# Shaping a nanobody against a PRD domain-containing protein

The target was a PRD domain-containing protein from Clostridiaceae, possibly just one of its domains: MEYLNLIKNNLKIDGNKLKDIEKDIEHVNSVLVKYNINFEDHFAISFWNHIISFIDRAKNNEFVDVLGEDMVSELSEDAIKIAIELFSDIFTRYGREQNLSEIYLVSIHIQVAKQNL

The starting binder was a 125-residue nanobody: QVQLQESGGGLVQAGGSLRLSCAASGHTSSILGVGWFRQAPGKEREFVGAIYVYVGITSYADSVKDRFTISRDNAKNTVYLEMNNLKPEDTAVYYCAAGNRLRAFGPNEDLYKYWGQGTQVTVSS

Predicted structure:
């Protein structure tokens, strides 16, 4: 699996941690495939680093608190929709309510992949 | 109100490396993107690269791609520009700039509301 090799080779995550979050990683990839989201290599590294960090925050109930409203006007509805789907099962798996700041942040990755910002 | 201060400029031989810092103070939670720009004597200011500070996505001008790396330390409210394999044509005053807009990520200077004073980088042969 190409994305797992990218994660192992670039993000310095140990194998036990990767196995622990394997289901979350597989879900995220399935959503990317569903919406045909393709990243260039350095964008892929940034994306997966963000995903792994998000999963850690979800496990520890330590979501970011950023000002998201200014970003909403510039984020496409499609990017936000995909971001919601990326994270919805993860929120549920760790017993968390949906966090809009986290959704808006990962939406940036999707918008960069779909658009040439 | 946000204030930006560049540091780390200086004289370096061609082929050398240098790391610039952009320290932000004030209402830094409003910053989404930080860009680096440079201006050589007698030339227009040009885009070097940018980072979205919360997500770590970077973009670079073609002339510096693969030689320059932008990174951040959000705990210190600081963005870095690591410059490797420097060339005499990299000689310029380097500016960091910050914006609260999603489009404050590319070469459009108008989308960056806050600017530092600049730091001189000189690359000798």
């Amino acid at each position: 699996m190409e994305y797992l090799n990218l994660i192992k080779n670039n993000l310095k995550i140990d194998g036990n941690k990767l196995k622990d979050i394997e289901k979350d990683i597989e879900h995220v990839n399935s959503v990317l495939v569903k919406y045909n989201i393709n990243f260039e290599d350095h964008f892929a590294i940034s994306f997966w680093n963000h995903i792994i960090s998000f999963i850690d925050r979800a496990k520890n109930n330590e979501f970011v608190d950023v000002l998201g409203e200014d970003m909403v006007s510039e984020l496409s509805e499609d990017a936000i929709k995909i971001a919601i789907e990326l994270f919805s099962d993860i929120f549920t798996r760790y017993g968390r309510e949906q966090n809009l700041s986290e959704i808006y942040l990962v939406s940036i990755h999707i918008q960069v992949a779909k658009q040439n910002l | 109100q946000v204030q930006l201060q560049e540091s780390g400029g200086g004289l370096v031989q061609a082929g050398g490396s240098l790391r610039l810092s952009c320290a932000a103070s004030g209402h830094t939670s409003s910053i989404l993107g930080v860009g680096w720009f440079r201006q050589a004597p007698g030339k227009e200011r040009e885009f070097v690269g940018a980072i979205y500070v919360y997500v770590g996505i970077t973009s670079y001008a073609d002339s510096v791609k693969d030689r320059f790396t932008i990174s951040r330390d959000n705990a210190k409210n600081t963005v870095y520009l690591e410059m490797n394999n420097l060339k005499p044509e990299d000689t310029a005053v380097y500016y960091c700039a910050a914006g609260n807009r999603l489009r404050a990520f590319g070469p459009n200077e108008d989308l960056y509301k806050y600017w530092g004073q600049g730091t001189q980088v000189t690359v000798s042969s």

The site was largely helical. It offered nonpolar surface at the target's Phe43, Val66, Met71, Leu75, Leu105, Ile108 and Val112, alongside His109 and the acidic Glu74. The nanobody met it with Leu32 from CDR1, with Tyr52, Tyr54, Val55 and Ile57 from CDR2, and with Arg101, Leu102 and Arg103 from CDR3. Residues are numbered sequentially along each chain, not by an antibody scheme.

All structures and outcomes here were computed, not measured, and reflect how a structure prediction model rated each interface. Every trial made replacements in the incumbent, the best design up to that point.

## Trial 1: CDR3

R101K + L102K was predicted to destabilize the complex severely. In the incumbent, the binder's Arg101 formed a salt bridge with the target's Glu74, while Leu102 hydrogen-bonded to Glu74 through its backbone and lay against Leu75 and Ile108. The variant could not be placed reliably. Lysine preserves arginine's charge, but at position 102 it may have brought an unwelcome charge to nonpolar surface.

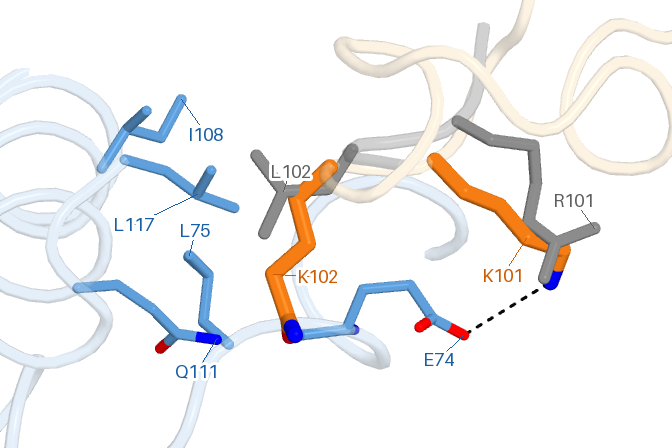
L102K + R101K near the target's Glu74, Leu75 and Ile108, with old side chains gray, new ones orange and target residues blue. The close-ups each come from a single predicted structure, whose polar contacts are dashed; only those that persist from model to model count as bonds in the text.

## Trial 2: CDR1

With L32Y, the modelled interface deteriorated. Leucine and tyrosine both rested on the target's Met71, so the contacts do not explain the loss. A broad, rigid ring may fit there less comfortably than an aliphatic chain.

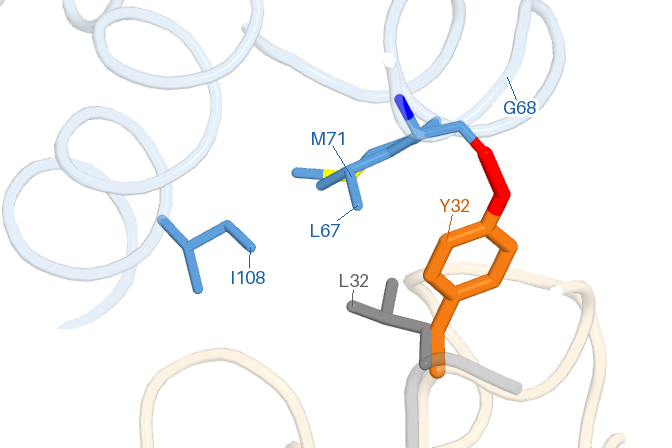
L32Y with the target's Leu67, Gly68, Met71 and Ile108.

## Trial 3: CDR2 and CDR3

Y54R + L102I was less likely to bind, by the model. Arginine at 54 kept tyrosine's contact with the target's Leu105 but lost Val66. Isoleucine at 102 still touched Glu74 and Ile108, but gave up Leu75 and the backbone hydrogen bond to Glu74. Either loss could have outweighed a new contact between the binder's Val55 and the target's His50.

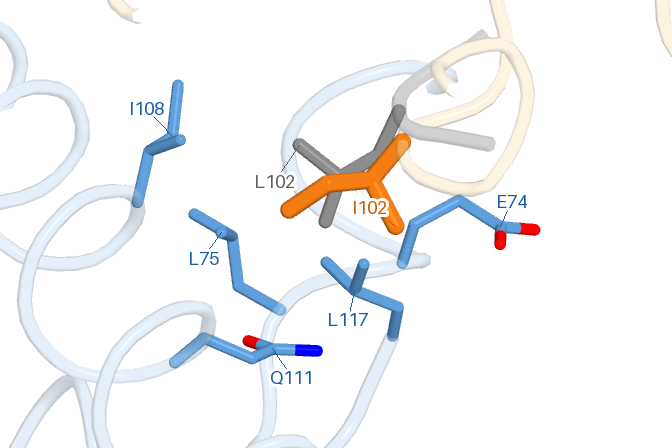
L102I with the target's Glu74, Leu75 and Ile108.

## Trial 4: CDR2

G56T improved the modelled interface and became the incumbent. Glycine had only grazed the target's Ser46, whereas threonine made a backbone hydrogen bond to it.

The pose also shifted. The binder's Tyr52 moved from the target's Ile108 to Val112, Tyr54 traded Val66 for Met71, Leu32 reached Glu74, and Ile57 left Ile108. The benefit may have come from this reseating as much as from the new bond.

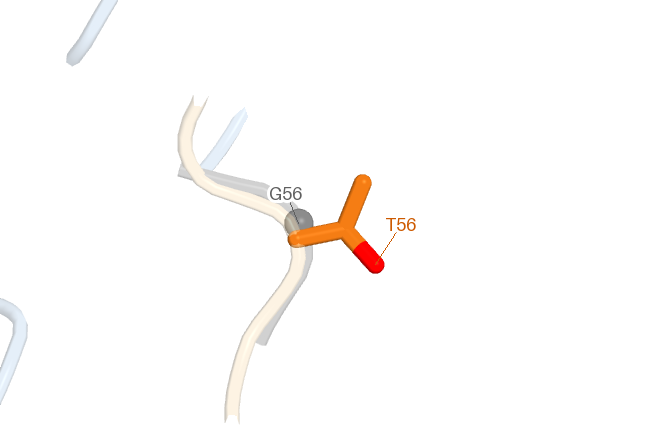
G56T, with no target residue near enough to be drawn.

## Trial 5: CDR2 and CDR3

V53P + F105P was predicted to be highly damaging. Position 53 had no lasting target contact in either form, and proline at 105 still touched the target's Phe43, as phenylalanine had. Elsewhere, the binder's Thr58 lost its backbone hydrogen bond to His42 and Arg101 stopped packing against Glu74, although Ser30 reached the target's Asp70 and Leu102 gained a backbone hydrogen bond to Gln115. Proline restricts the backbone, so the pair may have reshaped the loops.

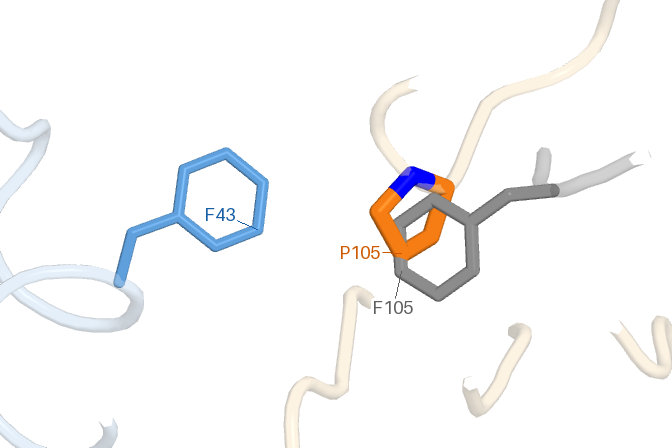
F105P beside the target's Phe43.

## Trial 6: CDR2

V55W made binding far less likely, by the model. The binder's Val55 had nestled among the target's Leu105, Ile108 and His109, and with tryptophan there no dependable pose emerged. The large indole ring probably exceeded the space available.

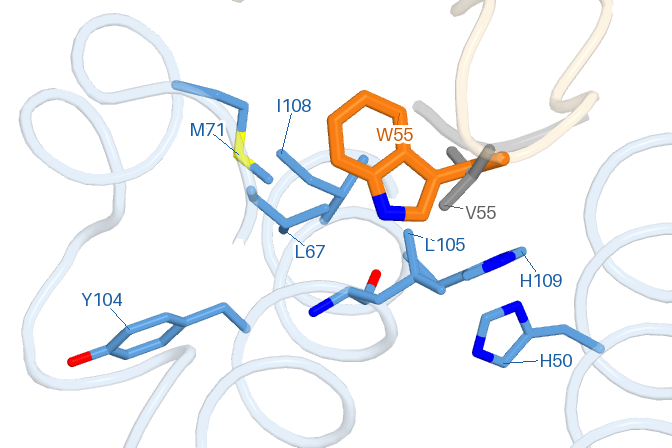
V55W among the target's His50, Leu105, Ile108 and His109.

## Trial 7: CDR3

The modelled interface deteriorated with F105P + E109P. This time proline at the binder's position 105 lost the target's Phe43, and position 109 stayed clear of the target before and after. The binder's Arg103 picked up Gln115, which perhaps did not make up for the missing aromatic contact.

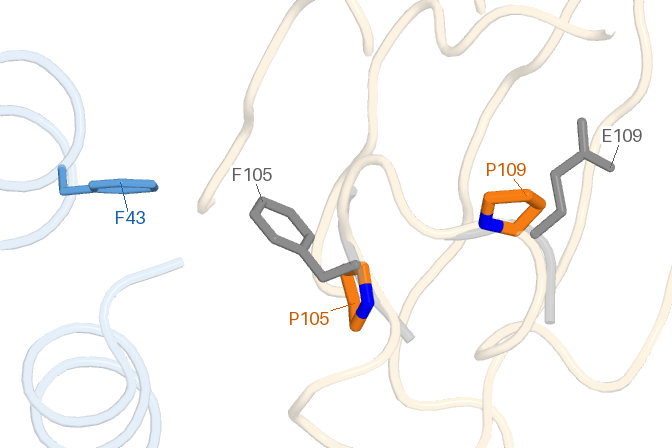
F105P + E109P, shown with the target's Phe43.

## Trial 8: CDR2 and CDR3

Y54F + L102E was predicted to destabilize the complex greatly. The binder's Tyr54 had lain against the target's Leu67 and Met71, and Leu102 against Glu74, but the variant had no trustworthy pose. Phenylalanine merely removes a hydroxyl, whereas glutamate would set a negative charge beside Glu74. Repulsion is a plausible cause, though neither replacement was tested alone.

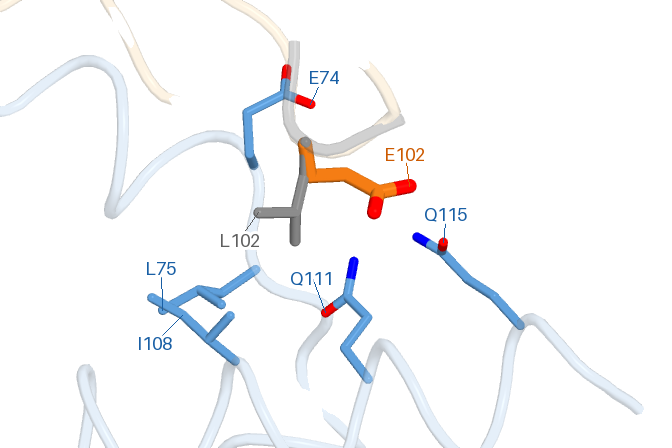
L102E laid onto the earlier design's pose, with the target's Glu74, Leu75 and Ile108.

## Trial 9: CDR2 and CDR3

For V55T + T58S + L102N, the prediction was severe damage. The model found no convincing arrangement for the complex. Threonine at 55 would bring a hydroxyl to the target's Leu105 and Ile108, and asparagine at 102 would replace leucine's hydrocarbon with a polar amide. Serine at 58 could in principle have kept threonine's hydrogen bonding to the target's His42, so lost nonpolar packing seems the likelier cause.

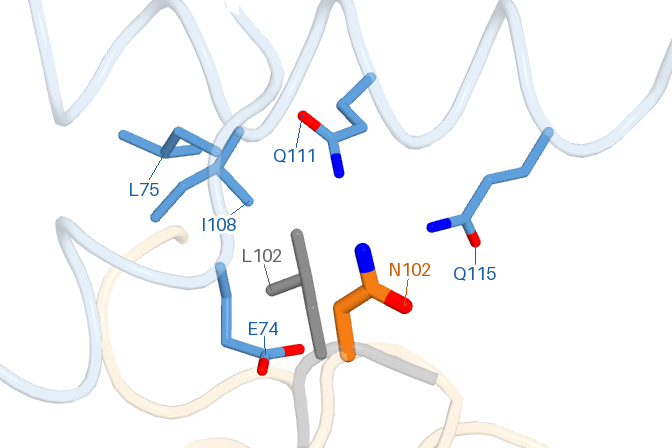
L102N laid onto the earlier design's pose, with the target's Glu74, Leu75 and Ile108.

## Trial 10: CDR2 and CDR3

V53P + L102F + E109P was predicted to be advantageous, and all three replacements entered the incumbent. Phenylalanine at 102 retained the backbone hydrogen bond to the target's Glu74. Where leucine had packed only against that residue, the ring spread across Ile108, Gln111, Val112, Gln115 and Leu117. The binder's Tyr52 and Ile57 also returned to Ile108.

Neither the new prolines nor the residues they replaced held a target contact. The ring's wider coverage is the most visible explanation, but the prolines could have helped by shaping the loops.

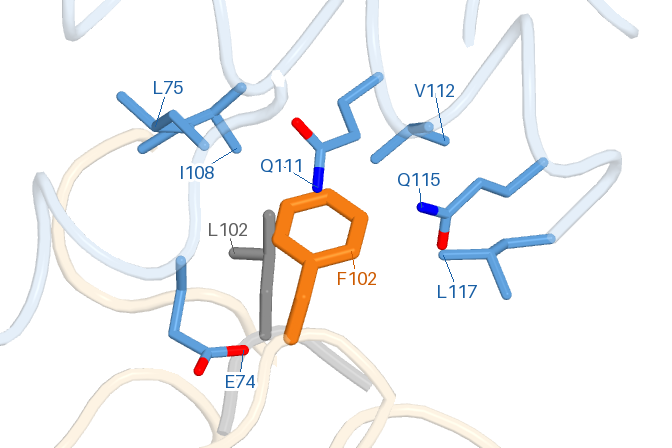
L102F among the target's Glu74, Ile108, Gln111, Val112, Gln115 and Leu117.

## Trial 11: CDR2 and CDR3

Y52L + F102L + F105P was predicted to be tolerated, with no clear gain, so the incumbent stayed. Leucine at 52 only brushed the target's Ile108 and Val112, where tyrosine had packed. Leucine at 102 covered Glu74, Leu75 and Ile108, with backbone hydrogen bonds to Glu74 and Gln115, and proline at 105 kept Phe43.

New hydrogen bonds, from the binder's Ser29 to Asp70 and from its Ala104 backbone to Gln115, may have offset the lost rings, as may Ile57 reaching the target's Val112.

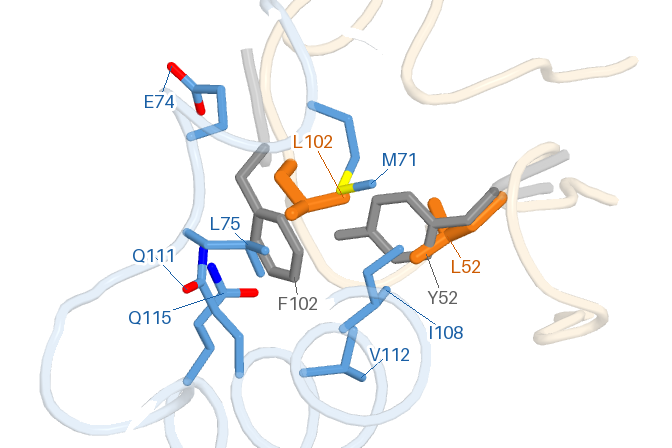
F102L + Y52L with the target's Glu74, Leu75, Ile108, Val112 and Gln115.

## Trial 12: CDR2

T58V left the modelled interface essentially unchanged and was not kept. By this stage the binder's Thr58 only skimmed the target's His42 and Phe43, and the similarly shaped valine did likewise. The hydroxyl apparently contributed little in this pose.

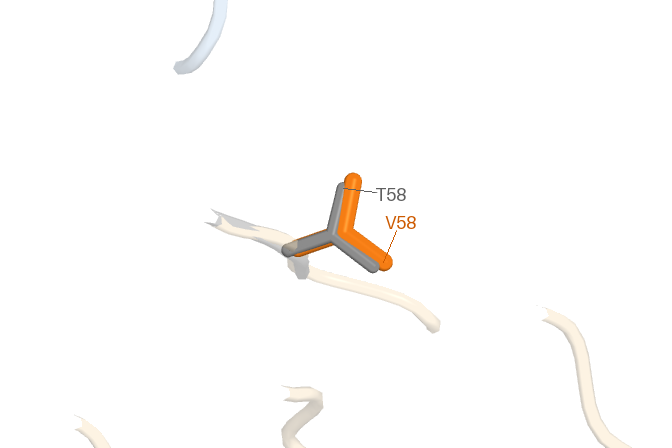
T58V, with no target residue close enough to appear.

## Trial 13: CDR3

With N100S + F102V + R103D, the modelled interface deteriorated sharply. No reliable pose remained. The binder's Asn100 and Arg103 had only lightly touched the target's Glu74 and Gln115, respectively, while Phe102 had covered a broad patch. Valine was probably too short to cover that surface, and aspartate added negative charge to a loop facing Glu74.

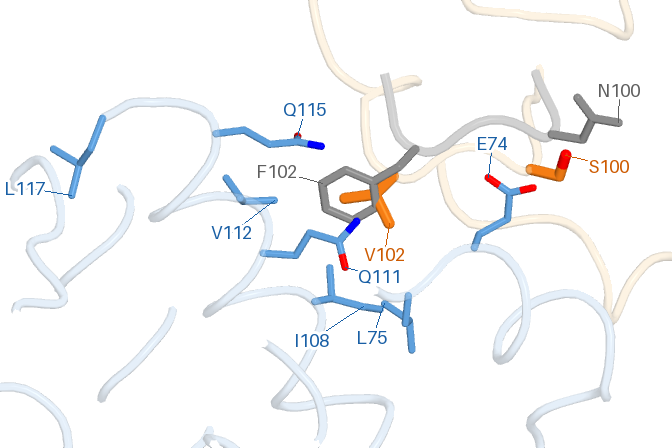
F102V + N100S with the target's Glu74, Ile108, Val112 and Gln115.

## Trial 14: CDR1 and CDR2

L32M + T56G was predicted to stabilize the complex and became the incumbent. Methionine at 32 touched the target's Met71 and Glu74, just as leucine had. Thr56 had by now only a glancing contact with the target's Ser46, and the restored glycine had no steady one. The binder's Ile57 lost Ile108.

These contacts do not account for the gain. Flexible methionine may have fitted more snugly, and threonine's earlier benefit may have depended on a pose that had since changed.

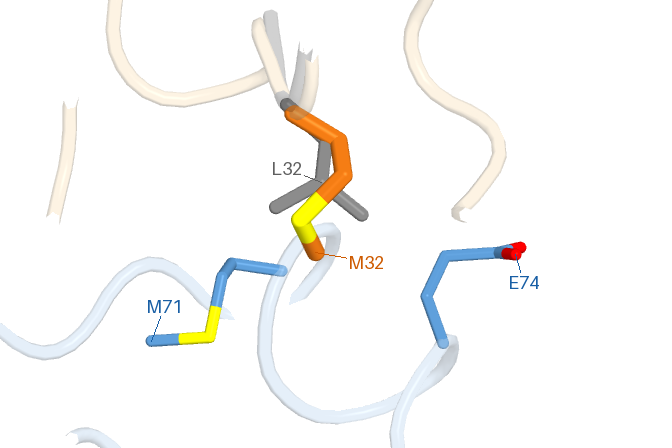
L32M against the target's Met71 and Glu74.

## Trial 15: CDR2 and CDR3

By the model, Y54V + F102Y was much less likely to bind. Valine at 54 still reached the target's Met71 and Leu105, though with a smaller side chain. Tyrosine at 102 kept the backbone bond to Glu74 and added a hydrogen bond to the backbone of Gln111, but no longer lay on Ile108, Val112 or Gln115.

The binder's Met32 and Ile57 gained Ile108, while Ser30 lost Asp70, Met32 lost Glu74 and Phe105 lost Phe43. Satisfying the new hydroxyl may have drawn the ring away from nonpolar surface, although Y54V could share the blame.

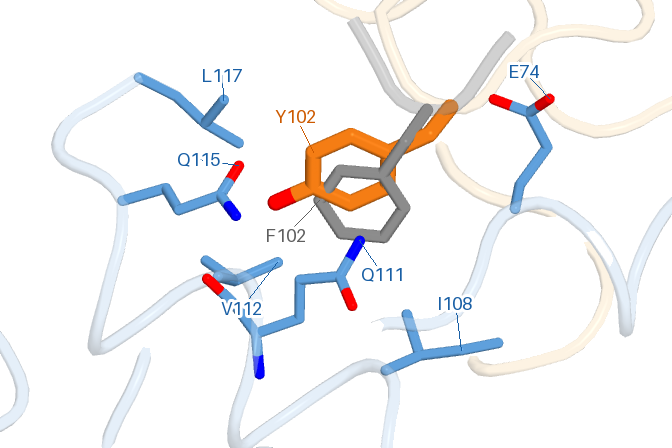
F102Y with the target's Glu74, Ile108, Gln111, Val112 and Leu117.

## Trial 16: CDR2 and CDR3

Y54T + V55I + F105L was predicted to destabilize the complex substantially. Threonine at 54 held on to the target's Met71, and isoleucine at 55 to Ile108 and His109, but both lost the target's Leu105. Leucine at the binder's position 105 lost Phe43. Even fairly conservative replacements seemed to loosen the fit when combined.

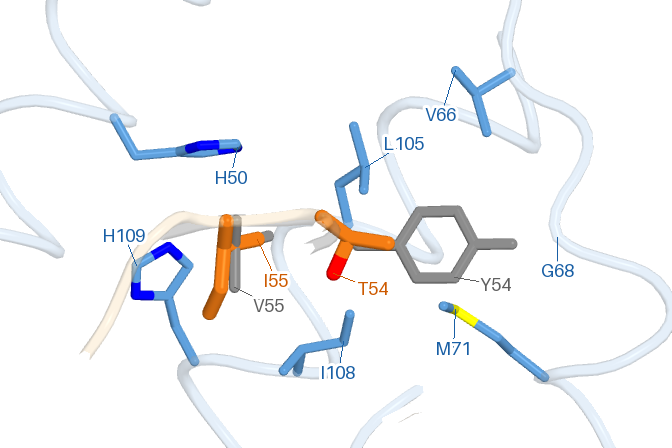
V55I + Y54T with the target's Met71, Leu105, Ile108 and His109.

## Trial 17: CDR2 and CDR3

I57W + N100R + R101Y was predicted to do heavy damage. The binder's Ile57 had sat against the target's Phe43 and His109, Asn100 had grazed Glu74, and Arg101 had formed a salt bridge with it. The variant could not be positioned with confidence. Tryptophan may have crowded its site, and arginine at 100 may have been poorly placed to replace the salt bridge that tyrosine cannot make.

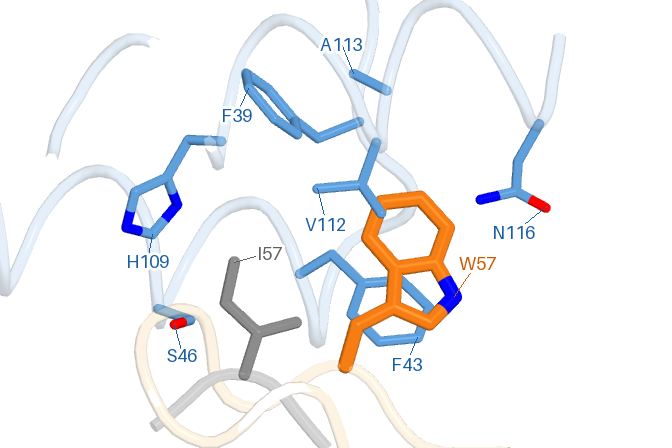
I57W among the target's Phe43, Ser46, His109 and Val112.

## The resulting design

The best design came from trial 14 and carried L32M + V53P + L102F + E109P, with position 56 back to glycine. Its interface was confidently modelled, and it was predicted to be far more likely to bind than the start.

Its sequence was: QVQLQESGGGLVQAGGSLRLSCAASGHTSSIMGVGWFRQAPGKEREFVGAIYPYVGITSYADSVKDRFTISRDNAKNTVYLEMNNLKPEDTAVYYCAAGNRFRAFGPNPDLYKYWGQGTQVTVSS

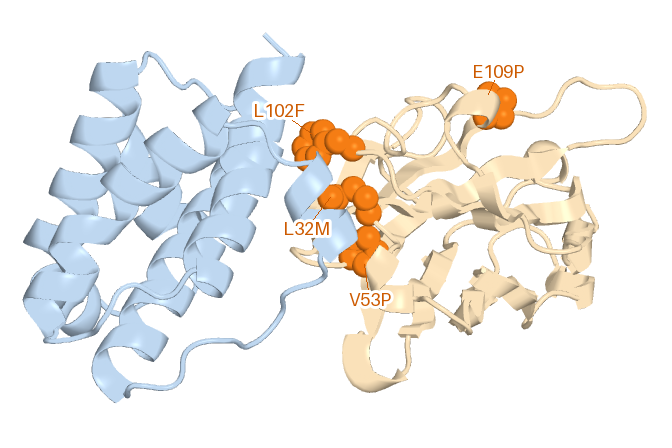
The whole final complex, with the target pale blue, the binder pale orange and side chains that differ from the start as orange spheres.

## What this target wants

The predictions favored close nonpolar packing around the target's Ile108, paired with polar contacts to Glu74. In CDR3, that meant Arg101 for the salt bridge, Phe105 against the target's Phe43, and a sizeable hydrophobic residue at 102 whose backbone bonded to Glu74. The best design used phenylalanine there, and leucine was workable. Every variant with a charged, polar or beta-branched residue at 102 fared worse, though each carried other replacements.

In CDR2, the favored arrangement placed Tyr52 on the target's Ile108 and Val112, Tyr54 on Met71 and Leu105, compact Val55 among Leu105, Ile108 and His109, and Ile57 against Phe43 and His109. Position 58 accepted threonine or valine, and the preference at 56 appeared to depend on context. In CDR1, Ser30 met the target's Asp70, and an aliphatic residue at 32 suited Met71.

The clearest things to avoid, each predicted to be damaging on its own, were tryptophan at the binder's position 55 and tyrosine at 32. Combined replacements also argued against shrinking Tyr54 or placing acidic side chains near the target's Glu74.